Mutating a minibinder against bacterial methylmalonyl-CoA epimerase

The target is a bacterial methylmalonyl-CoA epimerase, an enzyme that interconverts the two epimers of methylmalonyl-CoA. The binding site spans strands, loops and short helical stretches, and mixes hydrophobic side chains and histidines with many charged residues. All structures and binding effects described here are computed, and none has been measured.

Target sequence: MFKGIDHVSIAVENLEEAVALYVERFGACIKHREFIEKDGVEVATVDIGGMCIELVEGKRSDSPIRKFVEKRGPGIHHIAFEVDDIEAALASLEAASIQLIDKKPRAGKEGSLVAFVHPASTQKILYEIVQKNPTAR

Starting sequence of the 82-residue helical binder: SKETDEEIAFLEESKKELDAEGDDITLNILVVNALALNYYYAKNYKEGEKYLKEAKVLNEKYPSIGTPYEEIKKQAKEIEAQ

A model of the two together, with the target as the first chain:
Amino acid sequence: MFKGIDHVSIAVENLEEAVALYVERFGACIKHREFIEKDGVEVATVDIGGMCIELVEGKRSDSPIRKFVEKRGPGIHHIAFEVDDIEAALASLEAASIQLIDKKPRAGKEGSLVAFVHPASTQKILYEIVQKNPTAR
Amino acid sequence: SKETDEEIAFLEESKKELDAEGDDITLNILVVNALALNYYYAKNYKEGEKYLKEAKVLNEKYPSIGTPYEEIKKQAKEIEAQ
């Protein structure tokens, strides 16, 4: 049902320092960098051992990432799990009394289906559940 | 349904806490989108439209967070048409 971690998103105070740490000390490779002007965030996606880590810095004072860091400090913003069958996964979580934000999946990137778990039941960690289309590339 | 009403009650309590704190923008967006759809499932279109309006404002300000507003609106219309 749960296949593994699809990605980990980490909110940081200084993107260049975080990228340098991952590249120079942890041996990660930069796969993508992007500034998302409307959200006021800069993202560096790095790969270490086949695992995708999204390093994110809020560049604007009203950015959600800046607010996260101001309130909670830098750290993991959310963890995404890949599943084979998102509807079955959500039903299983609900049967276990895990609080869901999304009881039904929504469209995600590149034809995927996604749903979010409310952090109230998961030690204040925001989890994303992702089903990738097995025929999509 | 009873499950939909229970989910709405949970999400409204979460929204109340988010409004009071004002500092978890990502979770607020996710909760607003979910409230809109759950109210449509409950056939409470007055509240559903209220949250769709908030979802639109939030998506315009933070377009990369959560499901795009046009998709949320599309899903709400599909639910209403059932």
């Amino acid at each position: 049902m749960f296949k593994g971690i699809d990605h980990v998103s980490i909110a940081v105070e200084n993107l260049e320092e975080a990228v340098a740490l991952y590249v120079e000390r942890f041996g990660a490779c930069i796969k993508h960098r992007e500034f998302i002007e409307k959200d006021g965030v800069e993202v560096a996606t790095v790969d270490i051992g086949g695992m995708c880590i999204e390093l994110v810095e809020g560049k604007r004072s009203d950015s959600p990432i800046r607010k996260f860091v101001e309130k909670r400090g830098p750290g993991i913003h959310h963890i995404a799990f890949e599943v084979d069958d998102i509807e079955a996964a959500l039903a299983s979580l609900e049967a276990a009394s895990i609080q869901l934000i999304d009881k039904k999946p929504r469209a995600g990137k590149e034809g995927s289906l996604v749903a979010f778990v409310h952090p109230a039941s998961t030690q204040k960690i925001l989890y994303e559940i992702v089903q990738k289309n097995p025929t999509a590339r | 349904s009873k499950e939909t009403d229970e989910e709405i009650a949970f999400l409204e309590e979460s929204k109340k806490e988010l409004d009071a704190e004002g500092d978890d923008i990502t979770l607020n967006i996710l909760v607003v989108n979910a409230l809109a759809l759950n109210y449509y499932y409950a056939k409470n279109y007055k509240e559903g439209e209220k949250y769709l309006k908030e979802a639109k404002v939030l998506n315009e300000k933070y377009p990369s967070i959560g499901t795009p507003y046009e998709e949320i609106k599309k899903q709400a219309k599909e639910i209403e048409a059932q």

Each round makes one mutation in the template, meaning the best design so far, and is judged against that template.

1. The first mutation is Tyr62→Val, in a binder loop where the tyrosine hydrogen-bonds to the backbone of target Asp62 and rests against Pro64. The predicted outcome is a large loss of binding, and the template is unchanged. The variant cannot be placed reliably on the target. Valine has neither the ring nor the hydroxyl, so it probably cannot sustain either contact.

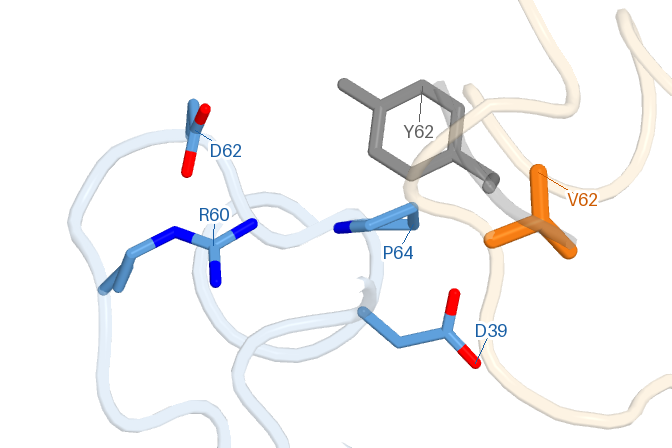
Tyr62→Val beside target Asp39, Arg60, Asp62 and Pro64, with the old side chain in gray, the new one in orange and target residues in blue. Here and below, any dashes link polar atoms that lie close in one sampled model; a bond that most other predictions lack is treated as absent in the text.

2. Pro63→Asn alters the next loop residue, which lies against target Lys38. With this mutation, the binder is predicted to grip the target better, and it becomes the template. Asn63 touches Ile36 as well as Lys38 and makes a backbone hydrogen bond to Asp39. Binder Asn59 gains a backbone hydrogen bond to Lys38, while Ile65 leaves target Pro64. Replacing proline frees a backbone NH and loosens the loop, which may let it settle against this charged stretch.

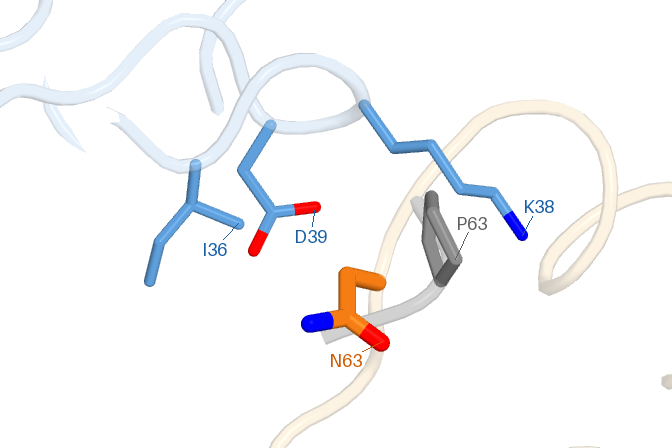
Pro63→Asn with target Ile36, Lys38 and Asp39.

3. Ile65→Leu changes a loop residue that now packs against target Phe116. Compared with the template, it produces tighter modelled binding and is carried forward. Leu65 has the same partner, so the gain may be a matter of shape: leucine branches farther from the backbone and could meet the aromatic ring more comfortably.

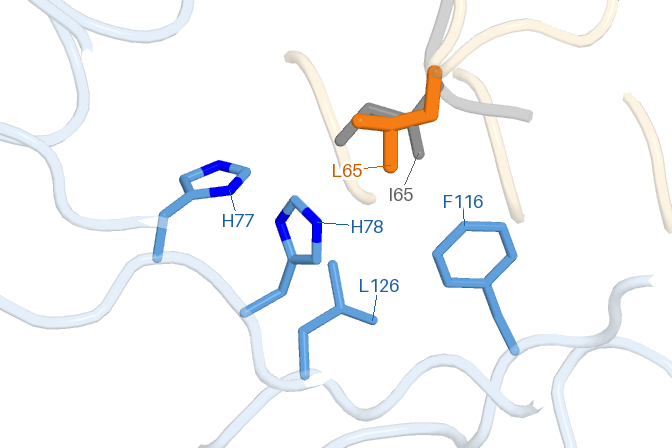
Ile65→Leu with target His77, His78, Phe116 and Leu126.

4. In the binder's first helix, Ser14→Val replaces a serine that both touches and hydrogen-bonds to target His118. Predicted binding moves downward, and serine stays. Val14 still touches the histidine but cannot hydrogen-bond to it, which may contribute to the decline. Elsewhere, binder Leu27 loses target Pro119, and binder Thr67 gains a hydrogen bond to the backbone of Ala107.

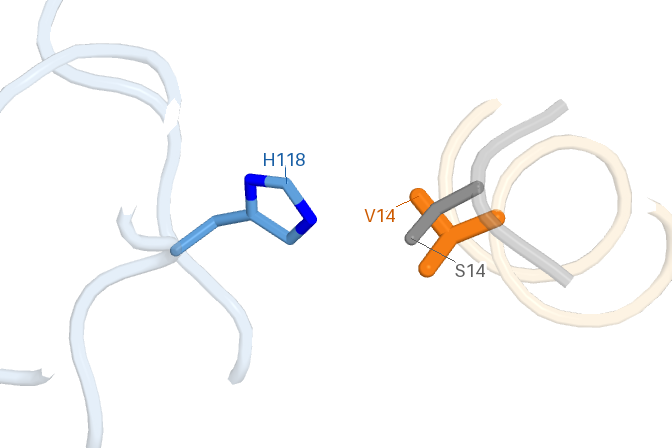
Ser14→Val with target His118.

5. Leu65→Val shortens the binder side chain that lies on target Phe116. The outcome is a computed loss of binding, so leucine is retained. Val65 still reaches Phe116, and binder Thr26 and Thr67 add hydrogen bonds to His77 and the Ala107 backbone, respectively. Valine and isoleucine both branch at the β-carbon and both trail leucine, suggesting that this spot prefers leucine's shape and reach.

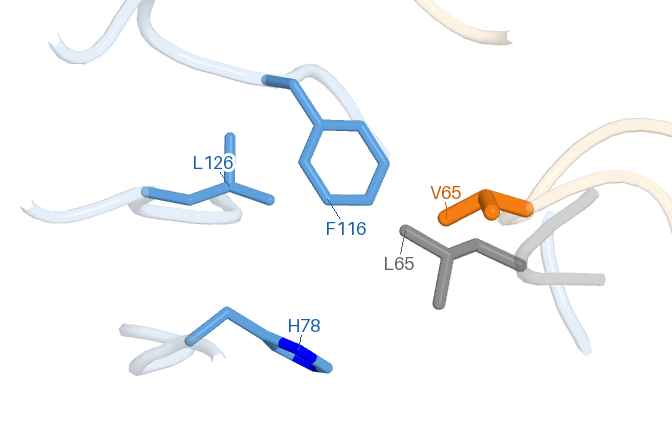
Leu65→Val with target His78, Phe116 and Leu126.

6. Leu11→Tyr enlarges a first-helix residue that only grazes target Leu100 and Ile101. With it, the binder is expected to grip far worse, and the mutation is dropped. Tyr11 hydrogen-bonds to Gln99 and the Leu100 backbone, and binder Asp24 gains a salt bridge with Arg72. However, binder Glu3 and Glu7 lose Lys103, Ser14 no longer packs against His118, and Glu7 comes near the like-charged target Glu94. The bulky ring probably displaces the helix.

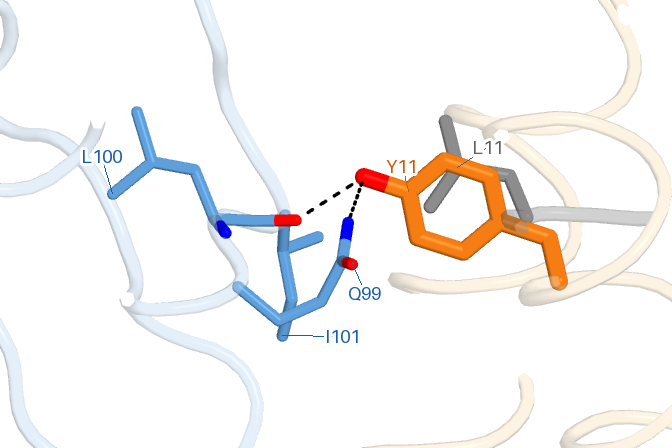
Leu11→Tyr with target Gln99, Leu100 and Ile101.

7. Asn59→Glu puts an acid in the binder's third helix, at a residue with a backbone hydrogen bond to target Lys38. It produces looser predicted binding than the template and is not kept. Glu59 preserves that bond but forms no salt bridge with the lysine. The contacts do not explain the loss.

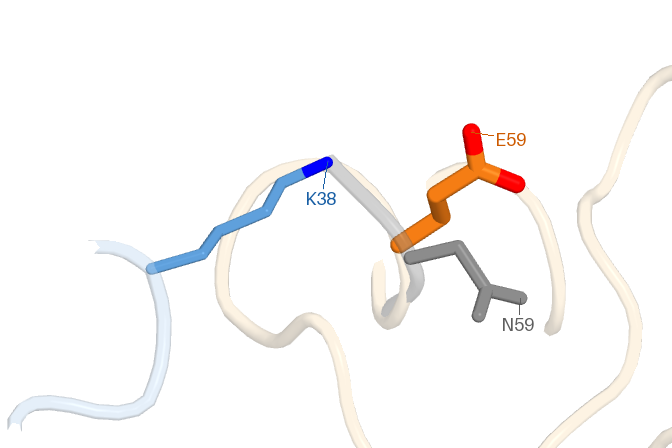
Asn59→Glu with target Lys38.

8. Tyr41→Asp replaces a second-helix ring that leans on target Lys104. Modelled binding moves neither up nor down, and the template stands. Asp41 hardly reaches the lysine and does not pair with its charge, so the original packing seems to contribute little.

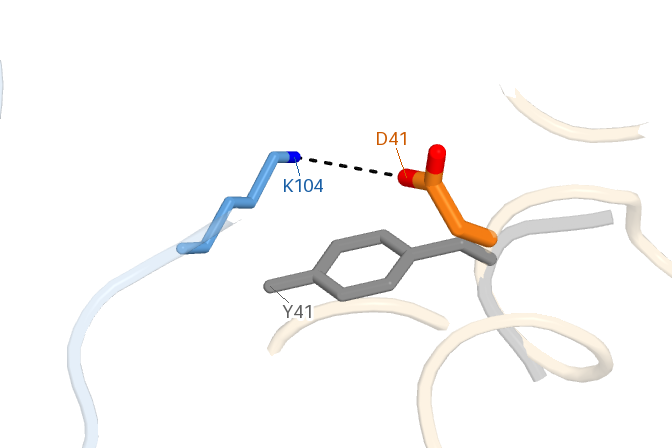
Tyr41→Asp with target Lys104.

9. Glu3→Asp shortens a residue near the binder's N-terminus that makes a backbone hydrogen bond to target Lys103. The predicted outcome is no real change in binding, and glutamate remains. Asp3 makes the same bond, which presumably depends little on side-chain length.

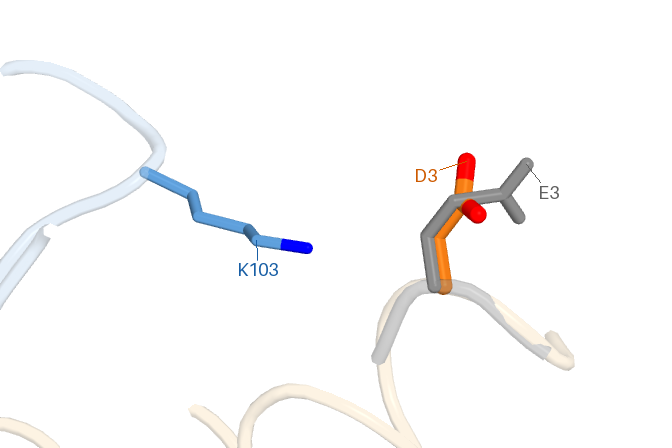
Glu3→Asp with target Lys103.

10. Lys61→Pro falls at the end of the binder's third helix, where the lysine merely brushes target Lys38 and Asp62. With proline, the computed grip is far worse, and the variant is set aside. No dependable bound arrangement emerges. Since the lysine contributes so little contact, proline probably distorts the helix end and the adjoining loop that carries Tyr62.

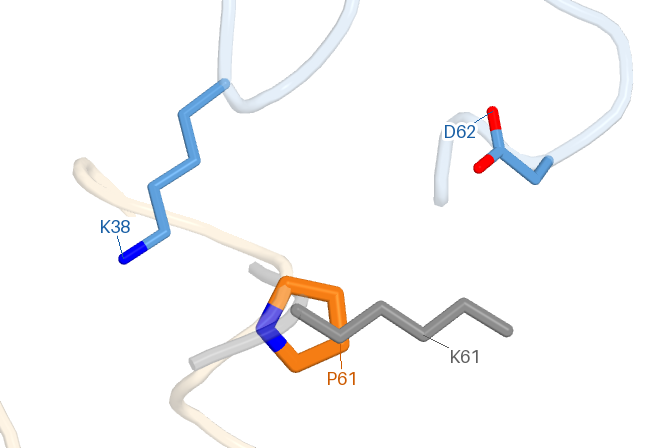
Lys61→Pro with target Lys38 and Asp62.

11. Tyr62→Leu puts a larger aliphatic residue than valine in place of the tyrosine that engages target Pro64 and the Asp62 backbone. It produces much looser predicted binding, and tyrosine is kept. As with valine, the binder's position is uncertain. Hydrophobic bulk alone appears insufficient, although these variants cannot separate the value of the ring from that of the hydroxyl.

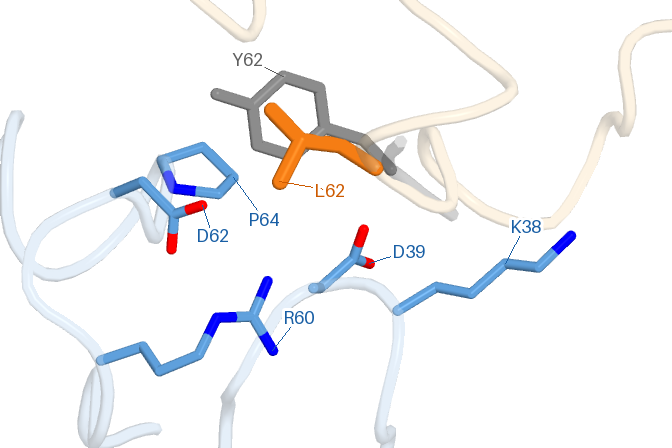
Tyr62→Leu with target Lys38, Asp39, Arg60, Asp62 and Pro64.

12. Leu30→Tyr changes a second-helix residue nestled against target Ile101, Phe116 and Leu126. Predicted binding moves sharply downward, leaving the template as it is. Tyr30 touches the same residues, so the contacts alone do not account for this. A long, rigid ring with a polar tip may fit poorly in this hydrophobic patch.

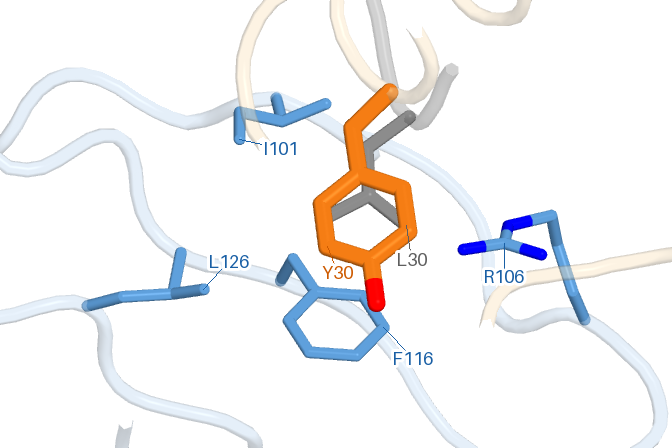
Leu30→Tyr with target Ile101, Arg106, Phe116 and Leu126.

13. Tyr41→Trp enlarges the binder ring that rests on target Lys104. The outcome is essentially no change in modelled binding, and tyrosine stays. Trp41 only skims the lysine. That a small acid and a large aromatic are both tolerated suggests a peripheral position.

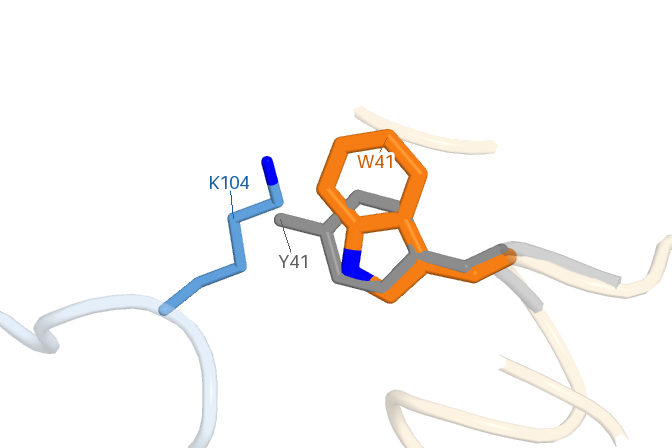
Tyr41→Trp with target Lys104.

14. Ile72→Met alters a residue of the binder's fourth helix that has only glancing contact with target Arg106. The binder is predicted to grip about the same, and the mutation is not adopted. Met72 has no consistent partner on the target, and binder Thr67 stops packing against Arg106. Neither contact seems to matter much.

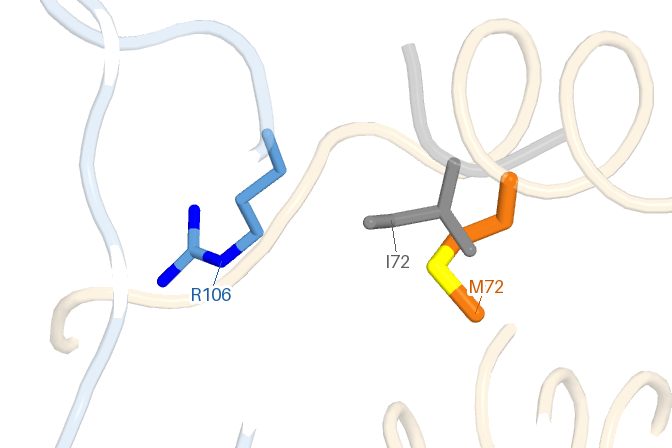
Ile72→Met with target Arg106.

15. Asn33→Glu adds a charge at a second-helix position with no persistent target contact. It produces tighter computed binding and becomes the template. Glu33 forms a salt bridge with target Arg106, and binder Leu30 gains a backbone hydrogen bond to the same arginine, while Thr67 gives up its packing there. The longer, acidic side chain probably holds the arginine against the helix.

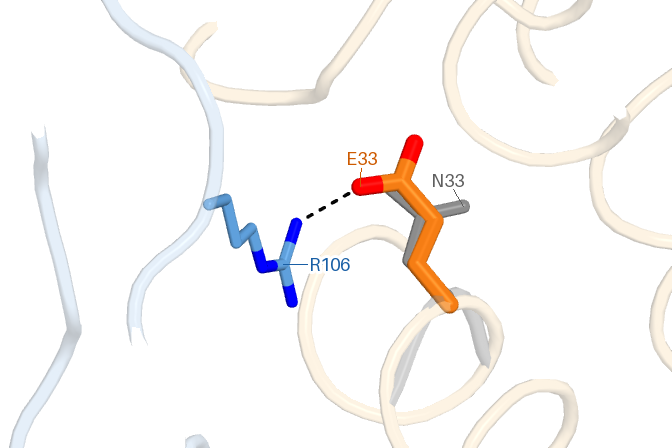
Asn33→Glu with target Arg106.

16. Ser14→Val is now made in the Glu33 template, where the serine still touches and hydrogen-bonds to target His118. Predicted binding moves neither up nor down, and serine is retained. Val14 again keeps only the packing. Binder Leu11 replaces Leu30 against target Ile101, Asn63 adds contacts with Asp39, and Glu3 and Ser64 lose backbone hydrogen bonds to Lys103 and Asp39. Taken with round 4, this suggests that the value of the serine's hydrogen bond depends on the surrounding interface.

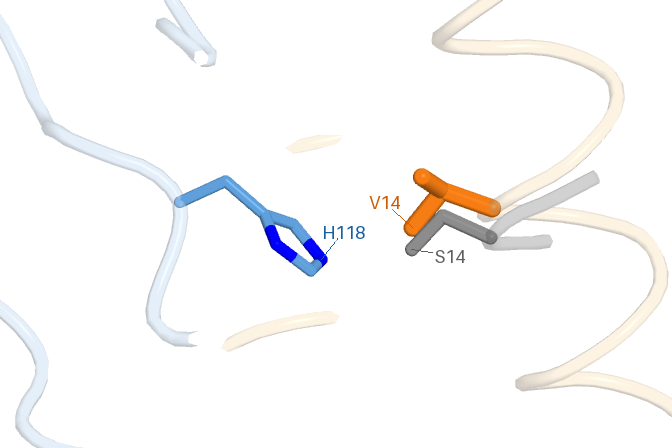
Ser14→Val in the Glu33 template, with target His118.

The best design is the template from round 15, which carries Asn33→Glu, Pro63→Asn and Ile65→Leu. It is predicted to bind far better than the starting design, and its interface is modelled with confidence.

Final sequence: SKETDEEIAFLEESKKELDAEGDDITLNILVVEALALNYYYAKNYKEGEKYLKEAKVLNEKYNSLGTPYEEIKKQAKEIEAQ

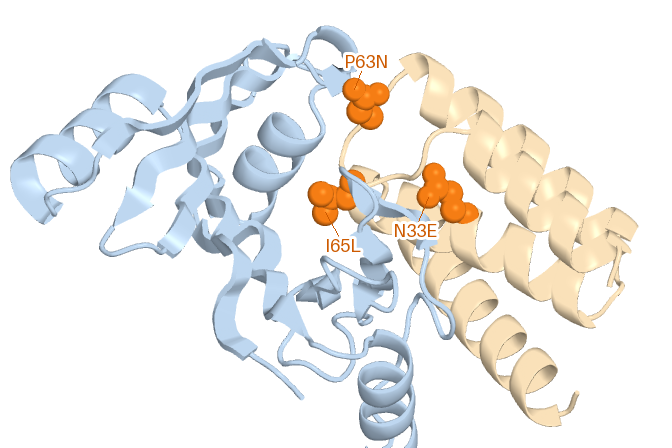
The whole final complex, with the target in pale blue, the binder in pale orange and the side chains that differ from the start as orange spheres.

Against this target, the predictions favor leucines on the hydrophobic patch: binder Leu30 against Ile101, Phe116 and Leu126, and Leu65 against Phe116 and His78. Beside the patch, they favor glutamate at binder position 33, paired with target Arg106. In the binder loop, they favor tyrosine at 62, for target Pro64 and the Asp62 backbone, and asparagine over proline at 63, for Lys38 and Asp39. Serine at 14 is the safer partner for His118, although valine is tolerated in one template. Binder positions 3, 41 and 72 appear indifferent to the substitutions tried.

The predictions disfavor tyrosine at binder positions 11 and 30, valine or leucine at 62, proline at 61, glutamate at 59 and β-branched residues at 65. An added acid is favored where it forms a salt bridge, as at 33, whereas merely placing one near a target lysine brings no predicted gain.